Design review of a minibinder against a YCII-related domain-containing protein

The surface covered by the starting binder lay mainly along one helix of the target, a YCII-related domain-containing protein from Actinomycetes. This helix offered a small hydrophobic patch of leucine and alanines, bordered by arginines and glutamates. The binder, a helical chain of 66 residues, met it with its second and third helices and its C-terminal tail.

Target sequence: MRFNGRMTSPAAPGRPVFAVLYTYSDDVTTRDEVRLRHRAYLAELLERGLLLASGPWAGAEGKDDGALLVVTADDIDTAAALLDEDPFRQVGVVAGREIREWVQVMGPWAPSA

Starting binder sequence: NNPEEVEELQEKFRIELLKKAIEKGFTLKEIISALELLREEFKKAKSLEEVKKAYKKIKEIAFSPN

Modelled complex:
Amino acid sequence: MRFNGRMTSPAAPGRPVFAVLYTYSDDVTTRDEVRLRHRAYLAELLERGLLLASGPWAGAEGKDDGALLVVTADDIDTAAALLDEDPFRQVGVVAGREIREWVQVMGPWAPSA
Amino acid sequence: NNPEEVEELQEKFRIELLKKAIEKGFTLKEIISALELLREEFKKAKSLEEVKKAYKKIKEIAFSPN
């Protein structure tokens, strides 16, 4: 099953996948100003096969808006380094960032063979 | 390919992007950011087809929901 062609490409076999949860600061003005650069950076990661999915929490209003990103990398430090280059991170609008290795047991992205 | 045709299409798309950003209520800083992203993509584009792909990419980045 696919969500959207290129964006649903599976991770490389054996390469770890990481779930990344962003919690945004309440500096909405800076976040809005940098949002397009952030989206452009994520689009580049998607084209390189390093980002598998991303998106903000649905229906959220208020100060603690955030996002889920799903990335692949050789290890957690490499995943963190990729995300350190995110324009949101660089301008300080990511108030919290959790990175956890994630194993898809069921679904279209799970490594099969 | 024909550099004049490539530049002409790029200019058309810059104007279209600007108009759409204004319609969507972008601030001046957001407009500048969108045009800078477009310029960066246009530096990579050497053909009319690559210019069209670059413009489509930037429209998705700038105007997709959320």
């Amino acid at each position: 099953m696919r969500f959207n062609g290129r964006m649903t490409s599976p991770a490389a076999p054996g390469r770890p996948v990481f779930a990344v949860l962003y919690t945004y600061s309440d500096d909405v003005t800076t976040r809005d100003e940098v949002r397009l650069r952030h989206r452009a950076y994520l689009a580049e990661l998607l084209e390189r096969g390093l980002l598998l999915a991303s998106g903000p929490w649905a229906g959220a209003e208020g100060k603690d808006d955030g996002a889920l990103l799903v990335v692949t990398a050789d290890d957690i430090d490499t995943a963190a380094a990729l995300l350190d280059e995110d324009p949101f991170r660089q301008v300080g609008v990511v108030a919290g960032r959790e990175i956890r290795e994630w194993v898809q047991v069921m679904g279209p992205w799970a490594p099969s063979a | 390919n024909n550099p004049e045709e490539v530049e002409e299409l790029q200019e058309k798309f810059r104007i279209e992007l600007l108009k759409k950003a204004i319609e969507k209520g972008f601030t001046l800083k957001e407009i500048i950011s969108a045009l800078e992203l477009l310029r960066e993509e246009f530096k990579k584009a050497k053909s009319l087809e690559e210019v069209k792909k670059a413009y489509k990419k930037i429209k998705e980045i700038a105007f997709s929901p959320n």

In the starting model, binder Leu37 and Ile61 shared the patch: Leu37 rested against target Leu36 and Ala40, and Ile61 against target Arg39, Ala40 and Ala43. Around them, salt bridges joined binder Lys29 to target Glu33, binder Glu36 and Glu40 to target Arg37, and binder Lys57 to target Glu47. Binder residues 60, 61 and 66 made backbone hydrogen bonds with target Arg39.

Nothing here was measured: the structures were computed, and every effect was judged from how a prediction rated the interface. Each variant was built on the current lead, the best design up to that point, and compared with it. All mutations were in the binder.

Variant 1. Phe26→Glu reduced predicted binding. Phe26, in the loop before the binder's second helix, had only grazed target Arg35 and Leu36, and the mutant could not be placed reliably on the target. So light a contact hardly explained the loss. The aromatic ring may have supported the binder's own fold in a way that a charged side chain could not.

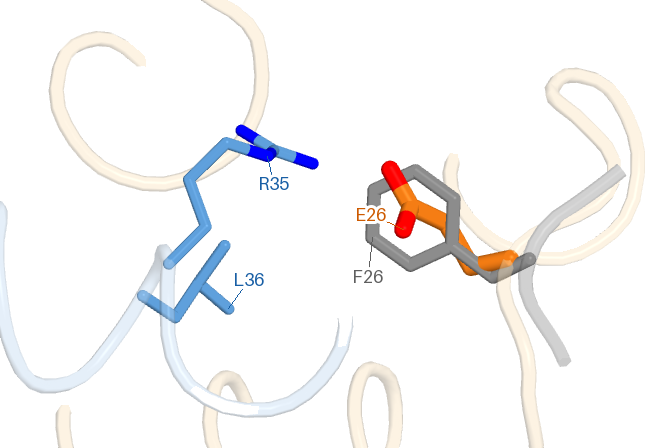
Phe26→Glu beside target Arg35 and Leu36, with the old side chain in gray, the new one in orange and target residues in blue. In every panel, a dashed line is a polar contact in that particular model; some don't hold up in repeat predictions, and the text doesn't count them.

Variant 2. Glu36→Arg was predicted to be deleterious. Glu36, on the second helix, had formed a salt bridge with target Arg37, and no dependable complex emerged once it was replaced. Reversing the charge probably turned an attraction into repulsion between two arginines.

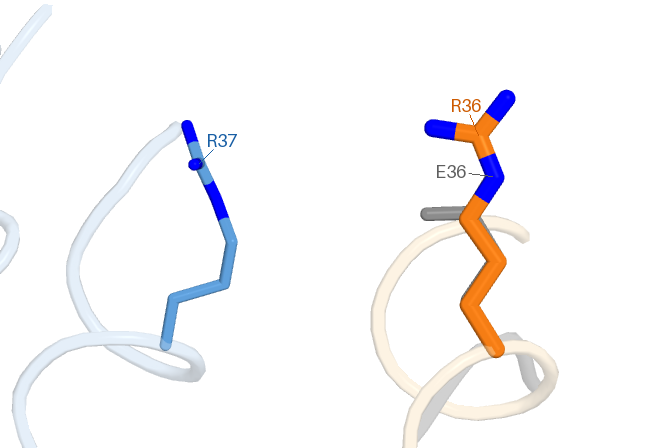
Glu36→Arg and target Arg37.

Variant 3. With Leu37→Phe + Glu40→Asp, predicted affinity fell. Both positions lay on the second helix, where Leu37 had covered target Leu36 and Ala40, and Glu40 had supplied the other salt bridge to target Arg37. The binding mode became uncertain. Phenylalanine may have been too bulky for the patch, or aspartate, one carbon shorter than glutamate, may have fallen short of the arginine; the two effects could not be separated.

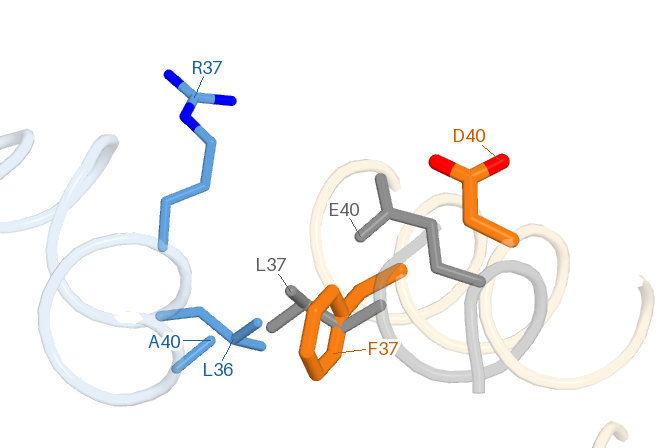
Leu37→Phe + Glu40→Asp with target Leu36, Arg37 and Ala40.

Variant 4. Ser33→Glu + Ala34→Tyr + Ile61→Asp was predicted to diminish binding. On the second helix, Ser33 had lightly touched target Glu33, Leu36 and Arg37, and Ala34 had brushed Leu36. Ile61, on the third helix, had sat directly over the hydrophobic patch. The variant gave no trustworthy arrangement to inspect. Burying an aspartate against alanines would be costly, but a large ring at 34 or a new acid near target Glu33 could also have been responsible.

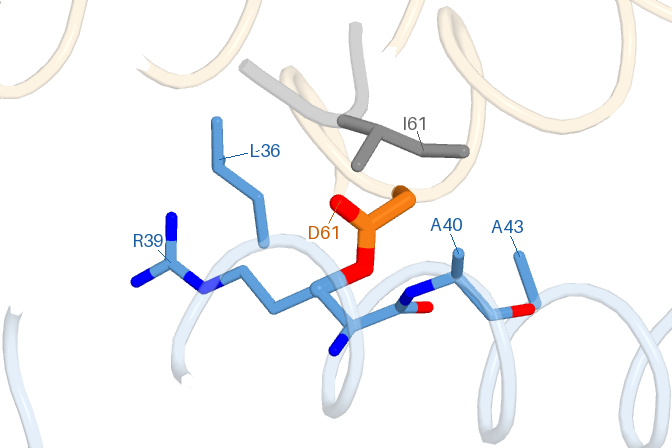
Ile61→Asp with target Leu36, Arg39, Ala40 and Ala43.

Variant 5. Predicted binding was reduced by Leu37→Phe + Ile61→Met. These mutations replaced both side chains that met over target Ala40, and the prediction no longer settled on a convincing complex. Since both replacements were hydrophobic, shape seemed to matter as well as hydrophobicity. Phe37 had now appeared in two poorer variants, although never alone, and the more flexible methionine remained a suspect too.

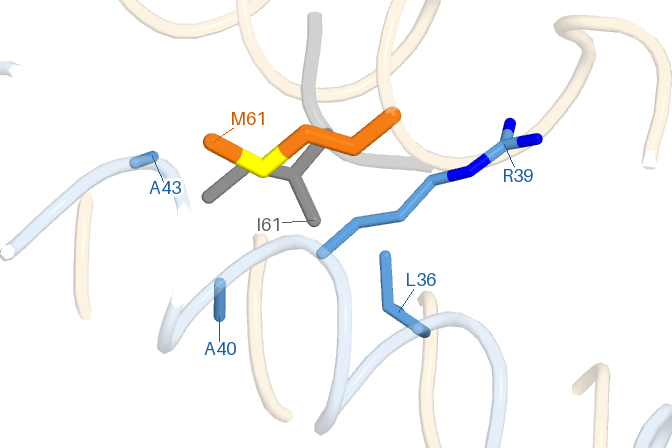
Ile61→Met with target Leu36, Arg39, Ala40 and Ala43.

Variant 6. Leu37→Ile was predicted to be neutral. Isoleucine kept the contacts with target Leu36 and Ala40 and added one with Arg37. The position evidently tolerated an aliphatic side chain of the same size with different branching, but the extra contact brought no clear gain, and Leu37 stayed.

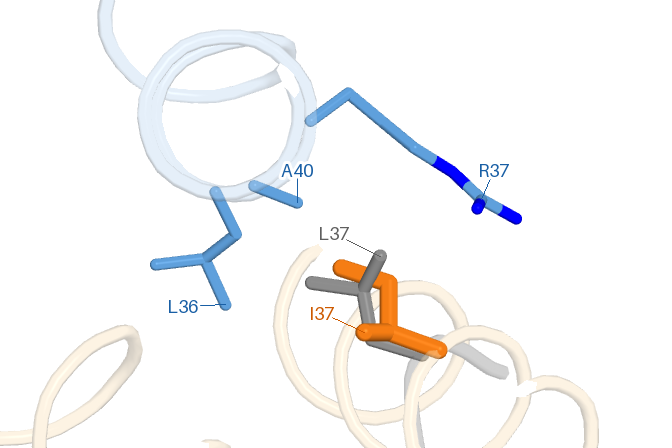
Leu37→Ile with target Leu36, Arg37 and Ala40.

Variant 7. Lys53→Tyr left predicted binding essentially unchanged. Lys53, on the third helix, had made no consistent contact with the target, whereas tyrosine formed a hydrogen bond with target Glu47. A lone hydrogen bond at an exposed edge competes with water, which may explain why it added so little. The mutation was not adopted at this point.

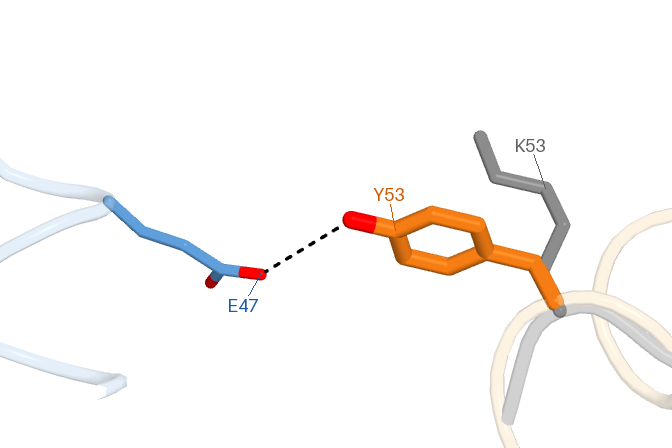
Lys53→Tyr and target Glu47.

Variant 8. Predicted affinity fell with Lys29→His + Ala34→Val + Glu36→Thr, all on the second helix. Lys29 had lain along target Glu33 and paired with its charge, Glu36 had paired with target Arg37, and Ala34 had just reached target Leu36. The mutant's position on the target was poorly defined. Two shorter, largely uncharged side chains probably forfeited both salt bridges, while valine may have crowded position 34. No single mutation could be blamed.

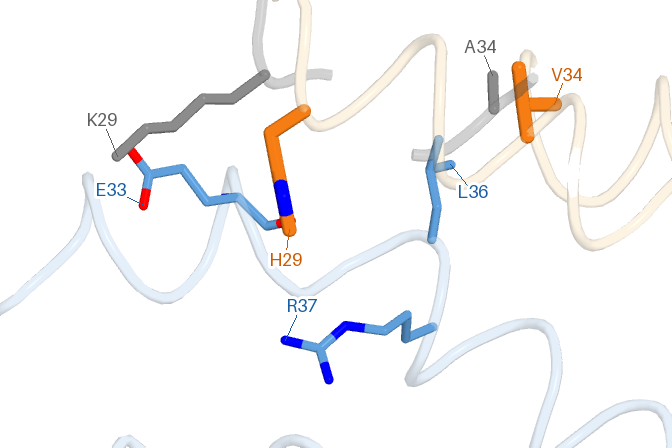
Lys29→His + Ala34→Val with target Glu33, Leu36 and Arg37.

Variant 9. Glu30→Gln + Glu60→Phe + Ser64→Gly improved predicted binding, and all three were carried forward in a new lead. The contacts changed little. On the second helix, Gln30 still skimmed target Asp32 and Leu36 but no longer Arg35. On the third, Phe60 retained the backbone hydrogen bond with target Arg39, and in the tail Gly64 touched that arginine as lightly as serine had. Removing a negative charge near target Asp32 may have helped, as may glycine's freedom to turn at the end of a helix, but the contacts did not identify the cause.

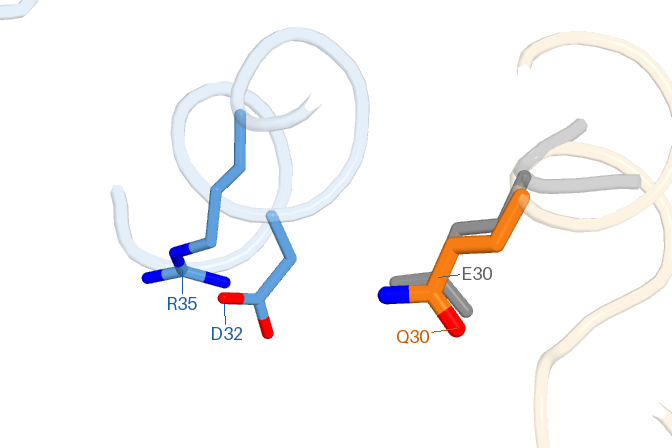
Glu30→Gln with target Asp32 and Arg35.

Variant 10. Glu50→Asp had no appreciable effect on predicted affinity. Neither side chain at this third-helix position engaged the target consistently, and the charge was conserved, so the interface presumably had little to respond to. The lead kept Glu50.

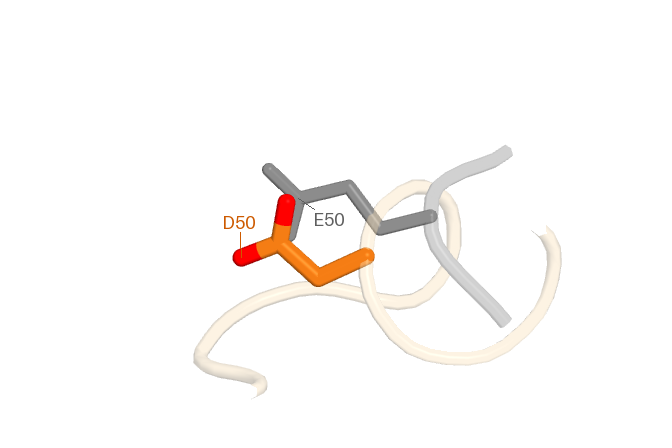
Glu50→Asp, with no target residue close enough to be drawn.

Variant 11. Lys53→Tyr, made on the current lead, was predicted to boost binding and was retained. Where lysine had found no steady partner, tyrosine again hydrogen-bonded to target Glu47, and now also lay against Met1, Arg2 and Phe3 in the target's N-terminal loop. Binder Phe60 gained contacts with target Phe3 and Gly5, and binder Lys57 drew against Glu47. The contrast with variant 7 showed that the effect depended on the background. Phe60 was the likeliest partner, since two aromatic rings along the third helix could offer the loop a surface that one could not, although Gln30 and Gly64 had arrived with it.

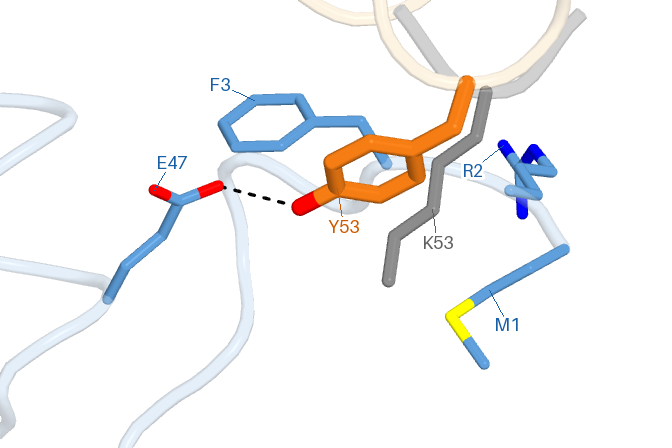
Lys53→Tyr with target Met1, Arg2, Phe3 and Glu47.

Variant 12. Gln30→Met + Ala34→Gly + Lys56→Tyr was predicted to be deleterious. Met30 remained at the fringe, near target Asp32, Arg35 and Leu36, and Gly34 brushed Leu36 as alanine had. On the third helix, Lys56 had grazed target Met1, Arg2 and Phe3, but Tyr56 made no lasting contact. Binder Ala62 gained a contact with target Leu36, while Tyr53 lost Arg2 and Phe3, and Phe60 lost Gly5. The looser hold on the target's loop was a plausible cause, though glycine may also have destabilized the second helix.

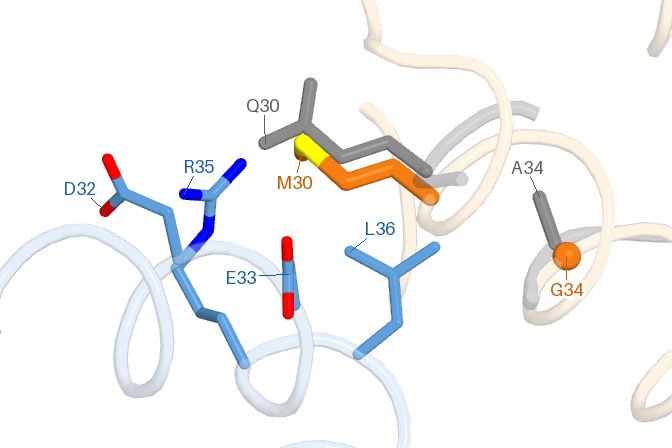
Gln30→Met + Ala34→Gly with target Asp32, Glu33, Arg35 and Leu36.

Variant 13. Tyr53→Phe lowered predicted affinity. Removing only the hydroxyl cost the hydrogen bond to target Glu47 and also the ring's contacts with target Met1, Arg2 and Phe3. Binder Lys57 no longer lay closely against Glu47, and Phe60 lost target Gly5. The hydrogen bond, of little value alone in variant 7, therefore appeared to hold the ring where the loop could settle against it.

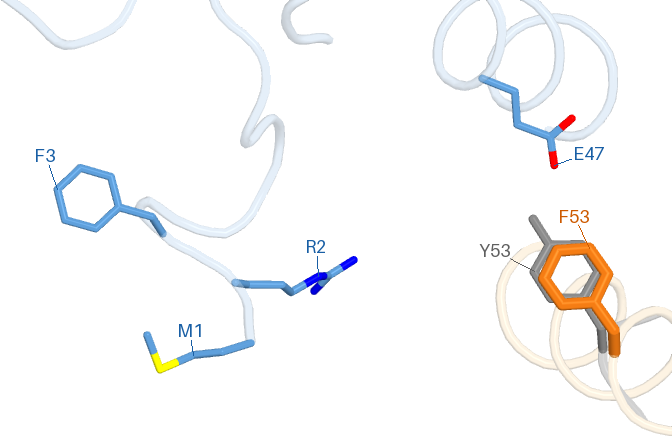
Tyr53→Phe with target Met1, Arg2, Phe3 and Glu47.

Variant 14. Ser33→Thr was predicted to be beneficial and joined the lead. Serine had made only glancing contact with target Glu33, Leu36 and Arg37, whereas threonine fitted against Leu36 and Arg37. Its extra methyl group probably filled a small gap beside the hydrophobic patch without adding charge. The gain came even though binder Tyr53 lost its contact with target Arg2.

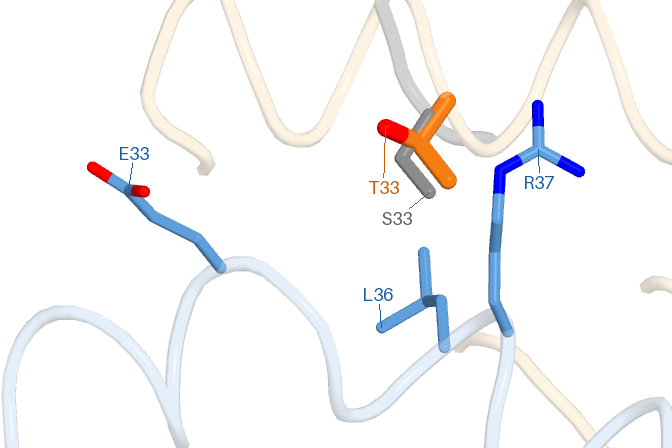
Ser33→Thr with target Glu33, Leu36 and Arg37.

Variant 15. Predicted binding was sharply reduced by Glu40→Tyr + Lys57→Trp. Glu40 had formed a salt bridge with target Arg37, and Lys57, on the third helix, had formed one with target Glu47 while also lying against target Phe3. No credible binding mode remained. Each mutation exchanged a charge partner for a bulky neutral ring, so lost attraction and crowding were both possible, at either position.

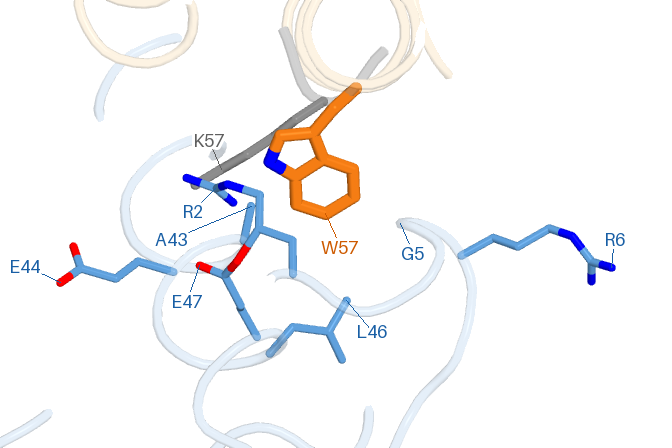
Lys57→Trp with target Arg2, Gly5, Arg6, Ala43, Glu44, Leu46 and Glu47.

Variant 16. With Lys56→Glu + Asn66→Arg, predicted affinity rose, and both were kept. Lys56 had no steady contact in the current lead, whereas Glu56 lightly touched target Arg2 and Phe3, and binder Tyr53 regained its contact with Arg2. At the C-terminus, Asn66 had grazed target Arg35, Arg39 and Pro56, while Arg66 sat close to the like charge of Arg35, which would normally be unfavorable. A better charge match between position 56 and target Arg2 was the more natural explanation, but neither mutation was tested alone.

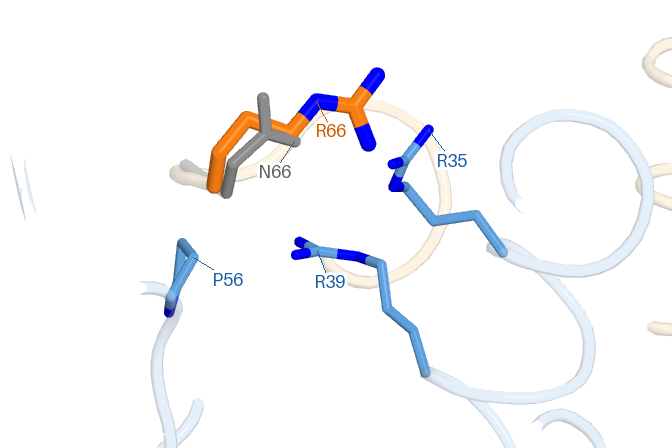
Asn66→Arg with target Arg35, Arg39 and Pro56.

Variant 16 was the best design overall, with a confidently modelled interface and predicted binding far better than at the start. It carried Glu30→Gln + Ser33→Thr + Lys53→Tyr + Lys56→Glu + Glu60→Phe + Ser64→Gly + Asn66→Arg.

Final binder sequence: NNPEEVEELQEKFRIELLKKAIEKGFTLKQIITALELLREEFKKAKSLEEVKYAYEKIKFIAFGPR

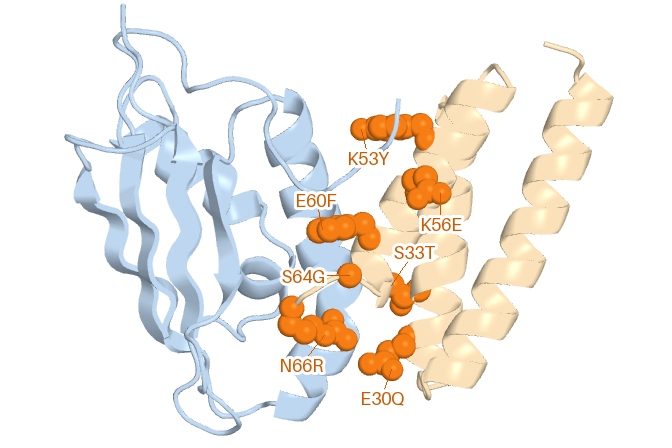
The whole final complex, with the target in pale blue, the binder in pale orange and the side chains that differ from the start as orange spheres.

For this target, the predictions favored a compact aliphatic center over its Leu36, Ala40 and Ala43, made of leucine or isoleucine at binder position 37 and isoleucine at 61, with threonine at 33 beside them. They favored keeping the surrounding charges matched: binder Lys29 for target Glu33, Glu36 and Glu40 for target Arg37, and Lys57 for target Glu47. Target Arg39 was met through backbone hydrogen bonds with binder residues 60, 61, 64 and 65. The interface extended onto the target's N-terminal loop through Phe60, against target Phe3, Asn4 and Gly5, and through Tyr53, which needed its hydroxyl for target Glu47. An acid at binder position 56 may suit target Arg2, while the value of Arg66 remained uncertain.

The predictions argued directly against glutamate at binder position 26, arginine at 36 and phenylalanine at 53. They also suggested avoiding a ring at 37, aspartate or methionine at 61, changes to Ala34 and the loss of any salt bridge, although these warnings came largely from combined mutations.